A phenylalanine sits in a loop of our target, the bacterial GNAT family acetyltransferase YjcF, between a proline and a histidine. It offers a binder an aromatic ring to nestle against, with charged and polar groups nearby.

The target sequence: MKKTSNKSASLTQPTPNVRSKAHYQVKQVRWDSSEAVAIRQVRIAVFVEEQNVPREEEFDAIDPHAYHVVAYDANGQPCGTGRLYPDPFHPEWARIGRMAVLRGARGTGCGAAVMRALLAEAWKQGFRTVVLSAQVHAIGFYQRFGFVPYGAHYLDVNIPHQSMKLVMTHKPDEA

The starting design, a 74-residue minibinder: NLTPEEIIKIIKEHLKELEGFKENPYIREGKAVFENGLKDLEAGEATPKAKEELNGYIKNFPTFVKLMKEMEAQ

Modelled complex:
């Protein structure tokens, strides 16, 4: 039986707080490129292996058409990812989905770096409203970017979900 | 300018059409939106903002269904 080693508070100091500085380089990765293996590796590790999503359900027909980013750590290893695409119900809105950060990179700014890159791209593409579906335990993370609850609350597969919306009135990195 | 009764009828038709699709997160979210909208309307408790949001989903439903059919055809 494998032991899980989860050292709480082993890192008590965040990295220096520079707005554009990150331990993470975030770049676009095209789904039809050899670099897409990084997207699949992170999503398999988080959704399939950690959260028990069936592998055949994790990847969908949105993936070839979405804008994907991958966050790489200082050693060049992929550690986070997310995707951006027009919302199926409101194509004038952008939807962010498949936000995933490897366990070892959580709480270190990786997810924030991914989110900033996706919001910047949404703005660049002309979107001003961004939506996502948050598991309830992650609402606080999205609230820090200005997302607020919208629409109806609901349960999905017995996991509480909350639709969240951000209306961007200013370019994301200028606040 | 639809009456609440007409909106309820449309939502019920949309929910029935969604039952014909294989489950996926977008179908689940769409069902939740319409089910909650139906509940609120039948109770007389839909706020103006909630009605506006629901109407957006109703208006875009044909586009959403087209996309869902394309996804299943793969």
């Amino acid at each position: 039986m494998k032991k899980t080693s989860n050292k709480s508070a082993s890192l008590t100091q965040p990295t220096p707080n520079v707005r554009s500085k990150a331990h993470y380089q975030v770049k676009q990765v095209r789904w039809d490129s050899s670099e897409a293996v990084a997207i699949r590796q992170v999503r398999i590790a988080v959704f399939v292996e950690e959260q028990n999503v069936p592998r055949e359900e994790e990847f969908d027909a949105i993936d070839p058409h979405a804008y994907h980013v991958v966050a790489y750590d200082a050693n060049g290893q992929p550690c986070g990812t997310g995707r951006l695409y027009p919302d199926p119900f409101h194509p004038e809105w952008a939807r962010i989905g498949r936000m995933a950060v490897l366990r070892g990179a959580r709480g270190t700014g990786c997810g924030a770096a991914v989110m900033r890159a996706l919001l910047a791209e949404a703005w660049k593409q002309g979107f001003r409203t961004v939506v996502l579906s948050a598991q309830v335990h992650a609402i606080g993370f999205y609230q820090r970017f200005g997302f607020v609850p919208y629409g109806a609350h609901y349960l999905d597969v017995n996991i509480p979900h909350q639709s969240m919306k951000l209306v961007m009135t200013h370019k994301p990195d200028e606040a | 300018n639809l009456t609440p009764e007409e909106i309820i009828k449309i939502i019920k038709e949309h929910l029935k059409e969604l039952e014909g699709f294989k489950e996926n997160p977008y179908i689940r979210e769409g069902k939740a939106v319409f089910e909650n909208g139906l509940k609120d309307l039948e109770a007389g408790e839909a706020t103006p903002k909630a009605k506006e949001e629901l109407n957006g989903y109703i208006k875009n439903f044909p586009t959403f269904v087209k996309l869902m059919k394309e996804m299943e055809a793969q």

Every structure and binding outcome here came from computer prediction, and none was measured at the bench.

The binder's second and third helices met that loop, the target's P88, F89 and H90, and reached onto the neighbouring strands. Each variant carried one mutation in the binder and was compared with the current lead, initially the starting design.

## Variant 1: F61V

The binder's F61, in helix 3, rested against the target's F89. With valine there, the design was predicted to bind more weakly. No reliable pose emerged, so we can only infer that a small, branched side chain replaced the ring poorly.

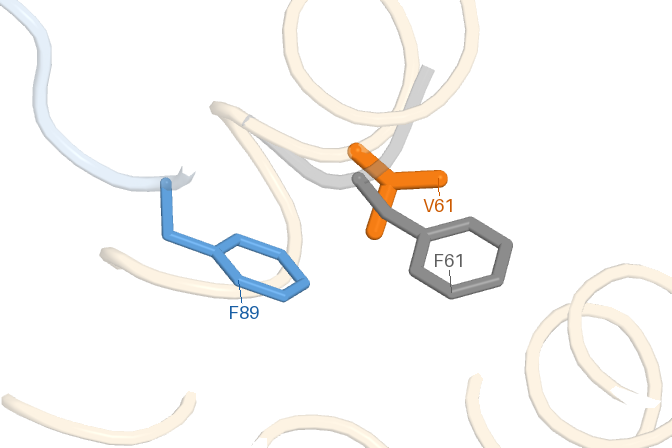
F61V beside the target's F89, with the old side chain gray, the new one orange and target residues blue. These views use one predicted model apiece and draw its polar contacts as dashes; a bond that most other predictions lack is treated as absent in the text.

## Variant 2: M71P

Near the end of helix 3, M71 lay against the target's A61 and I62. Proline was predicted to weaken binding greatly, and the complex could not be placed with confidence. Lacking a backbone NH, proline probably disturbed the helix as well as removing methionine's reach.

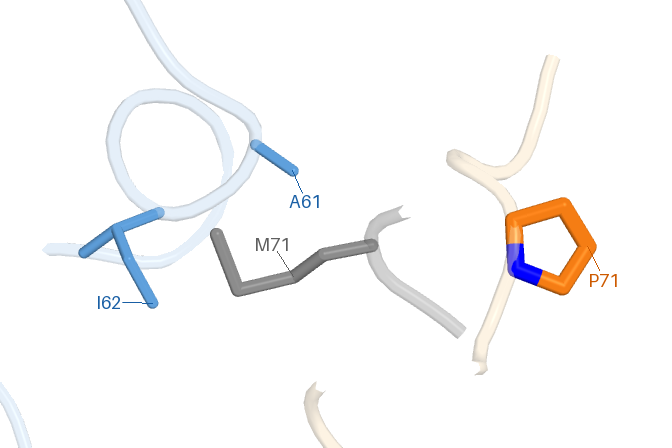
M71P, laid onto the earlier design's pose, with the target's A61 and I62.

## Variant 3: F64Y

F64, also in helix 3, touched the target's P88 and F89. Tyrosine added only a hydroxyl, yet predicted affinity decreased sharply. The pose was uncertain, but this nonpolar spot may have lacked room for the extra group.

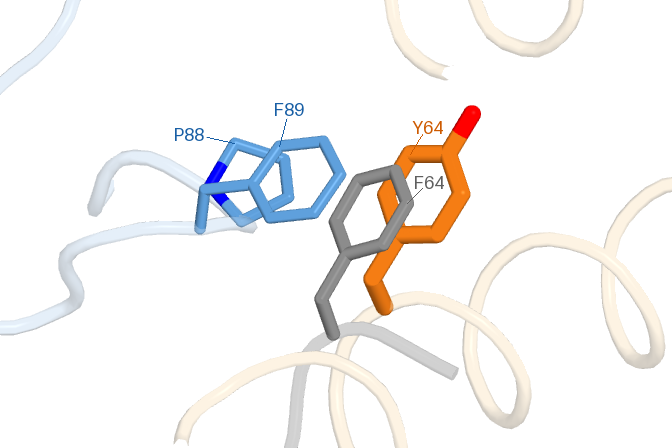
F64Y with the target's P88 and F89.

## Variant 4: Q74D

The binder's terminal Q74 leaned on the target's A61. The aspartate variant was predicted to bind worse. It kept that contact, and the binder's M71 now touched the target's D60, but the salt bridge from the binder's R28 to the target's D156 disappeared. That distant loss may have mattered, though the contacts do not explain how it arose.

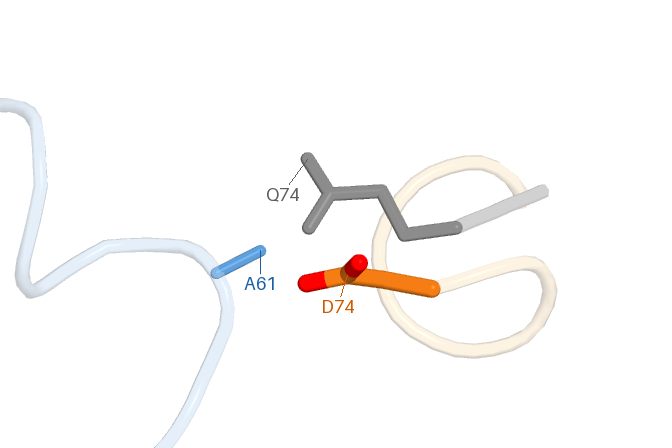
Q74D with the target's A61.

## Variant 5: Y57M

Y57, in helix 3, lay against the target's F89 and H90 and hydrogen-bonded to its Y150. Methionine decreased predicted affinity. It still met F89 and H90, but the hydrogen bond was gone. The binder's N60 also picked up the target's P91, while F61 lost touch with the target's F89. Tyrosine probably suited this place by offering both a ring and a polar tip.

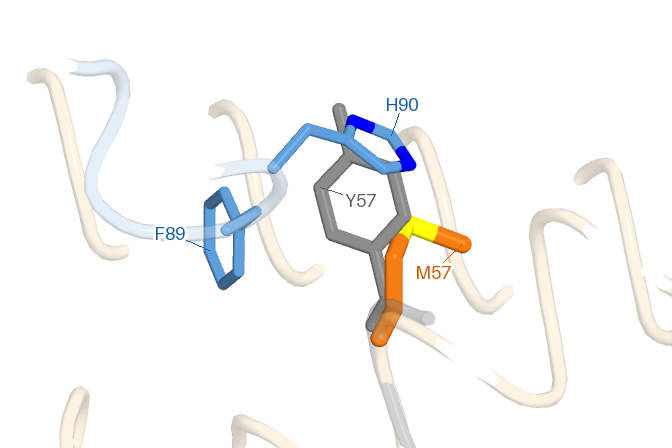
Y57M with the target's F89 and H90, the old binder laid onto the new pose.

## Variant 6: F64W

Here tryptophan replaced the phenylalanine that touched the target's P88 and F89. The variant was predicted to bind far more weakly and had no trustworthy pose. Together with F64Y, this suggested a snug space that phenylalanine already filled.

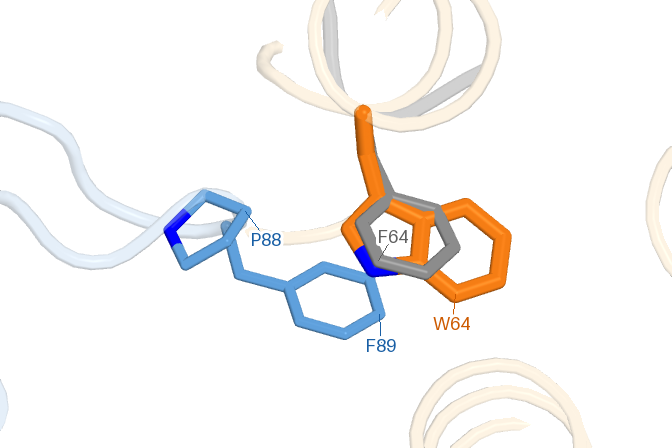
F64W with the target's P88 and F89.

## Variant 7: Y26W

In helix 2, Y26 nestled among the target's I62, Y85 and P88 and hydrogen-bonded to its R83 and Y85. Predicted affinity decreased steeply with tryptophan. No dependable pose was found, but a bulkier ring without the hydroxyl would plausibly upset both the fit and the hydrogen bonds.

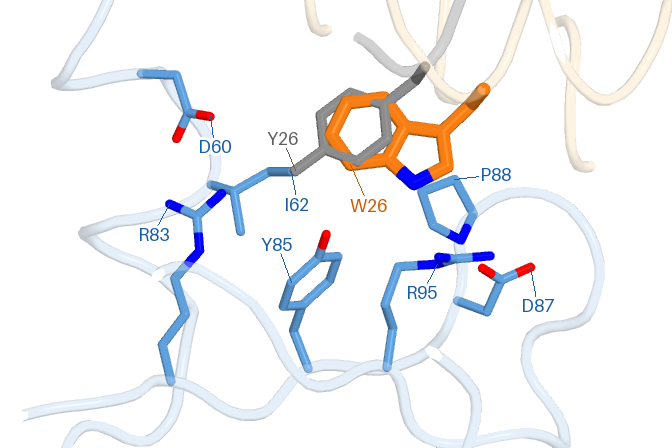
Y26W amid target residues including I62, R83, Y85 and P88.

## Variant 8: F61R

This mutation put arginine in place of the ring beside the target's F89. It was predicted to bind much worse, and its placement was unresolved. A charged, flexible side chain probably suited these nonpolar surroundings poorly.

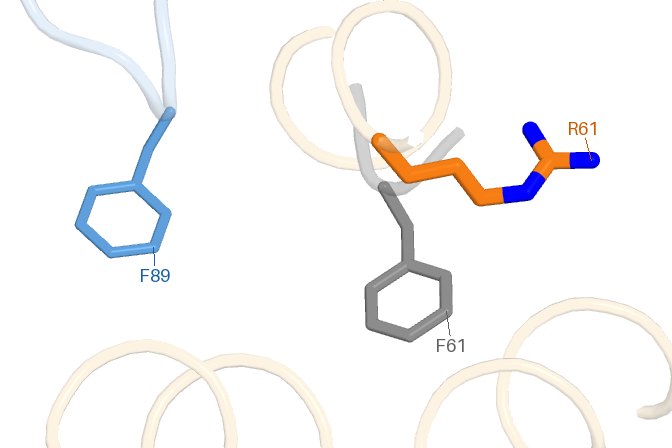
F61R with the target's F89.

## Variant 9: F61Y

The same phenylalanine next to the target's F89 became tyrosine. This was predicted to weaken binding, although the new ring still touched F89. The contacts offer no explanation. Taken together, the mutations at 61 suggested a preference for a large, wholly nonpolar side chain.

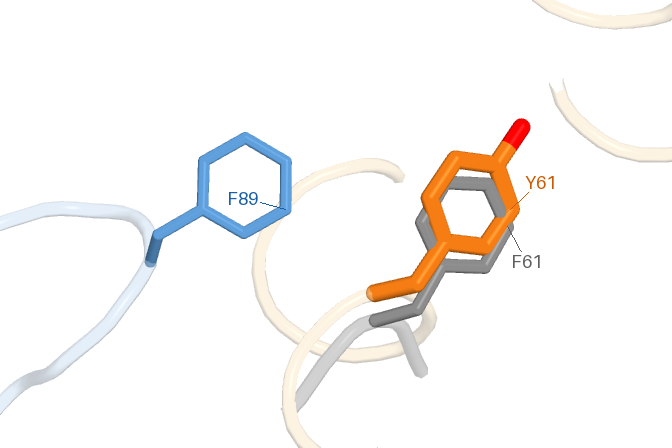
F61Y with the target's F89.

## Variant 10: M71V

Valine replaced the methionine that reached the target's A61 and I62. Predicted affinity decreased, and the pose was again unreliable. Valine is shorter and less comfortable in a helix, and either could have contributed.

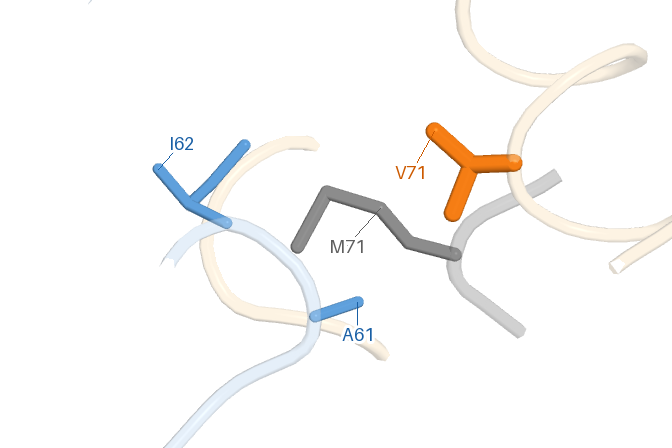
M71V with the target's A61 and I62.

## Variant 11: G30M

G30, in helix 2, only grazed the target's F89. With methionine, the design was predicted to bind far more tightly and became the current lead. The new side chain settled against F89, as did the binder's Y26 and E29, and E29 gained a hydrogen bond to the target's Y154. The binder's F61 lost contact with that phenylalanine, and R28 kept its salt bridge to the target's D156 but lost close packing there. Methionine likely filled a gap beside the ring, and may also have steadied the helix.

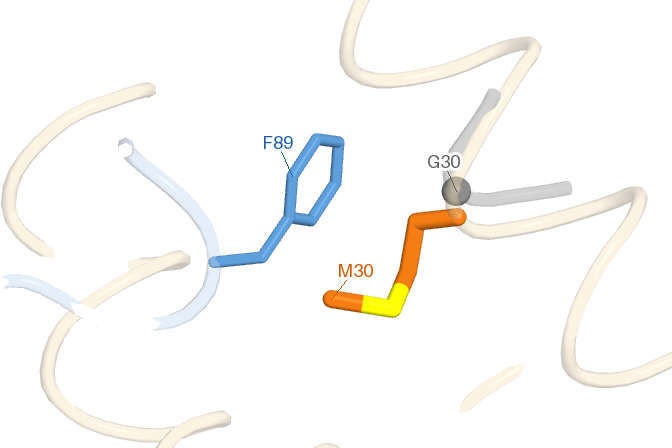
G30M with the target's F89.

## Variant 12: L67I

In the lead, now carrying M30, L67 of helix 3 touched the target's P88. Isoleucine was predicted to strengthen binding, and this variant became the current lead. The contacts were unchanged, so a better fit of the differently branched side chain against P88 remains a guess.

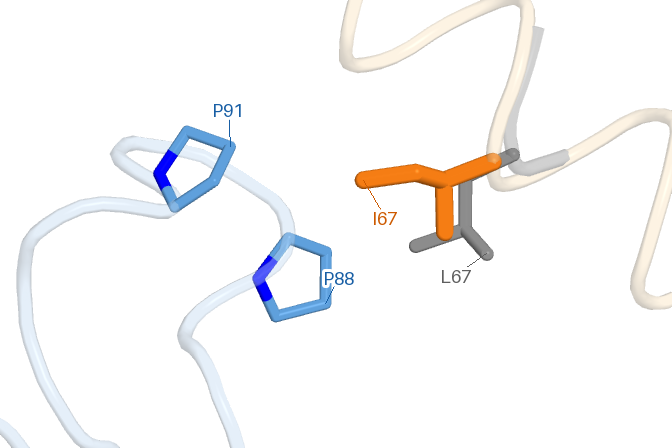
L67I with the target's P88 and P91.

## Variant 13: N60Y

N60, in helix 3, hydrogen-bonded to the backbone of the target's F89 and touched its H90. Tyrosine was predicted to bind much more weakly. It spread over the target's H90, P91 and E92 and hydrogen-bonded to E92, but gave up the backbone bond. Wider contact apparently could not replace that short, well-placed link.

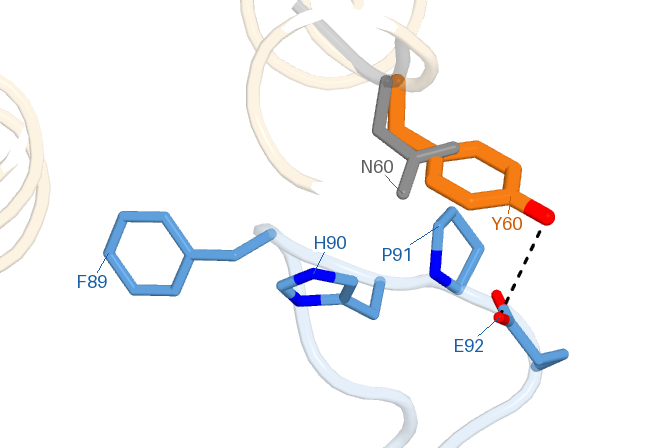
N60Y with the target's F89, H90, P91 and E92.

## Variant 14: M71E

In the current lead, M71 rested on the target's I62. Glutamate brought a large decrease in predicted affinity. It lost I62 and merely brushed the target's A61. Like proline and valine, it probably failed to supply a long, nonpolar side chain.

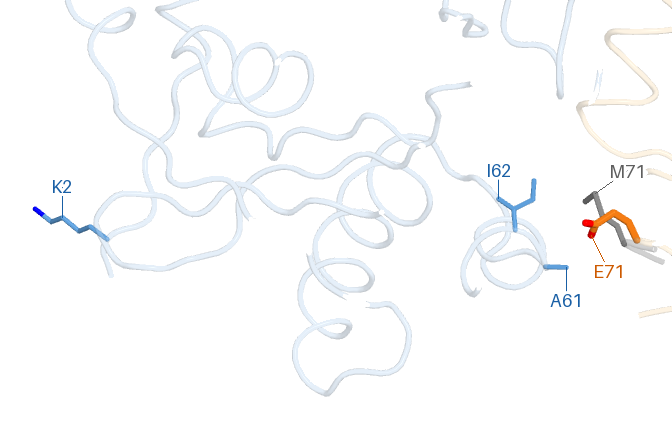
M71E with the target's K2, A61 and I62.

## Variant 15: E29R

E29, in helix 2, formed a salt bridge with the target's R95, hydrogen-bonded to its S163 and touched its F89 and Y154. Reversing the charge was predicted to weaken binding severely. Arginine still touched F89 and hydrogen-bonded to Y154 and S163, but placed a positive charge beside R95. The binder's A32 and E53 also lost their contacts with the target's Y154, Y150 and G151. Repulsion from R95 was the likely cause.

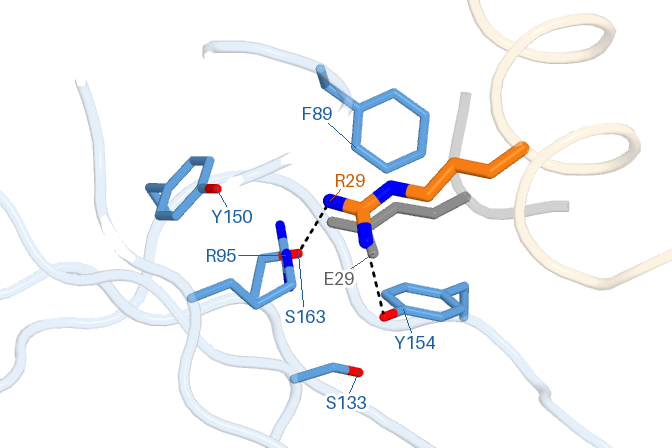
E29R among target residues including F89, R95, Y154 and S163.

## Variant 16: P25E

P25, in helix 2, lay against the target's T4 and S5. The glutamate variant was predicted to bind better and became the current lead. It traded those contacts for a salt bridge with the target's R98, and the binder's Q74 regained contact with the target's A61. The charge pair probably outweighed the closeness of the target's acidic D60.

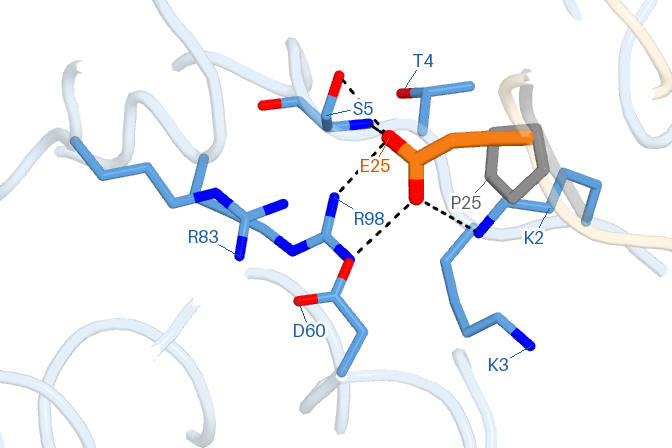
P25E among target residues including T4, S5, D60 and R98.

## What the target wants from a binder

The best design overall carried G30M, L67I and P25E. It had a confidently modelled interface and was predicted to bind far more tightly than the start.

Its sequence: NLTPEEIIKIIKEHLKELEGFKENEYIREMKAVFENGLKDLEAGEATPKAKEELNGYIKNFPTFVKIMKEMEAQ

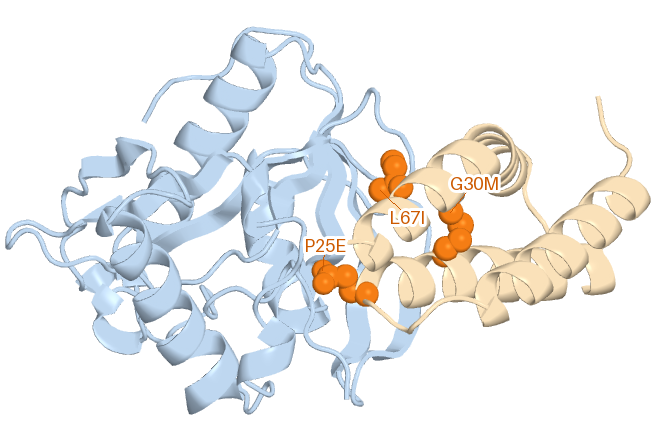
The whole final complex, with the target pale blue, the binder pale orange and side chains that differ from the start as orange spheres.

The predictions favored close, nonpolar cover for the target's P88 and F89, with methionine at binder position 30, phenylalanine at 64 and isoleucine at 67. They also favored phenylalanine at 61, though it no longer touched the target in the final design, and a long, nonpolar methionine at 71 for the target's I62.

Around that core, they favored tyrosines at binder positions 26 and 57, asparagine at 60 to bond with the target's backbone, and glutamates at 25 and 29 facing the target's R98 and R95.

They argued against larger rings at 26, 60 and 64, charge at 61 or 71, proline or valine at 71, aspartate at 74 and a positive charge at 29.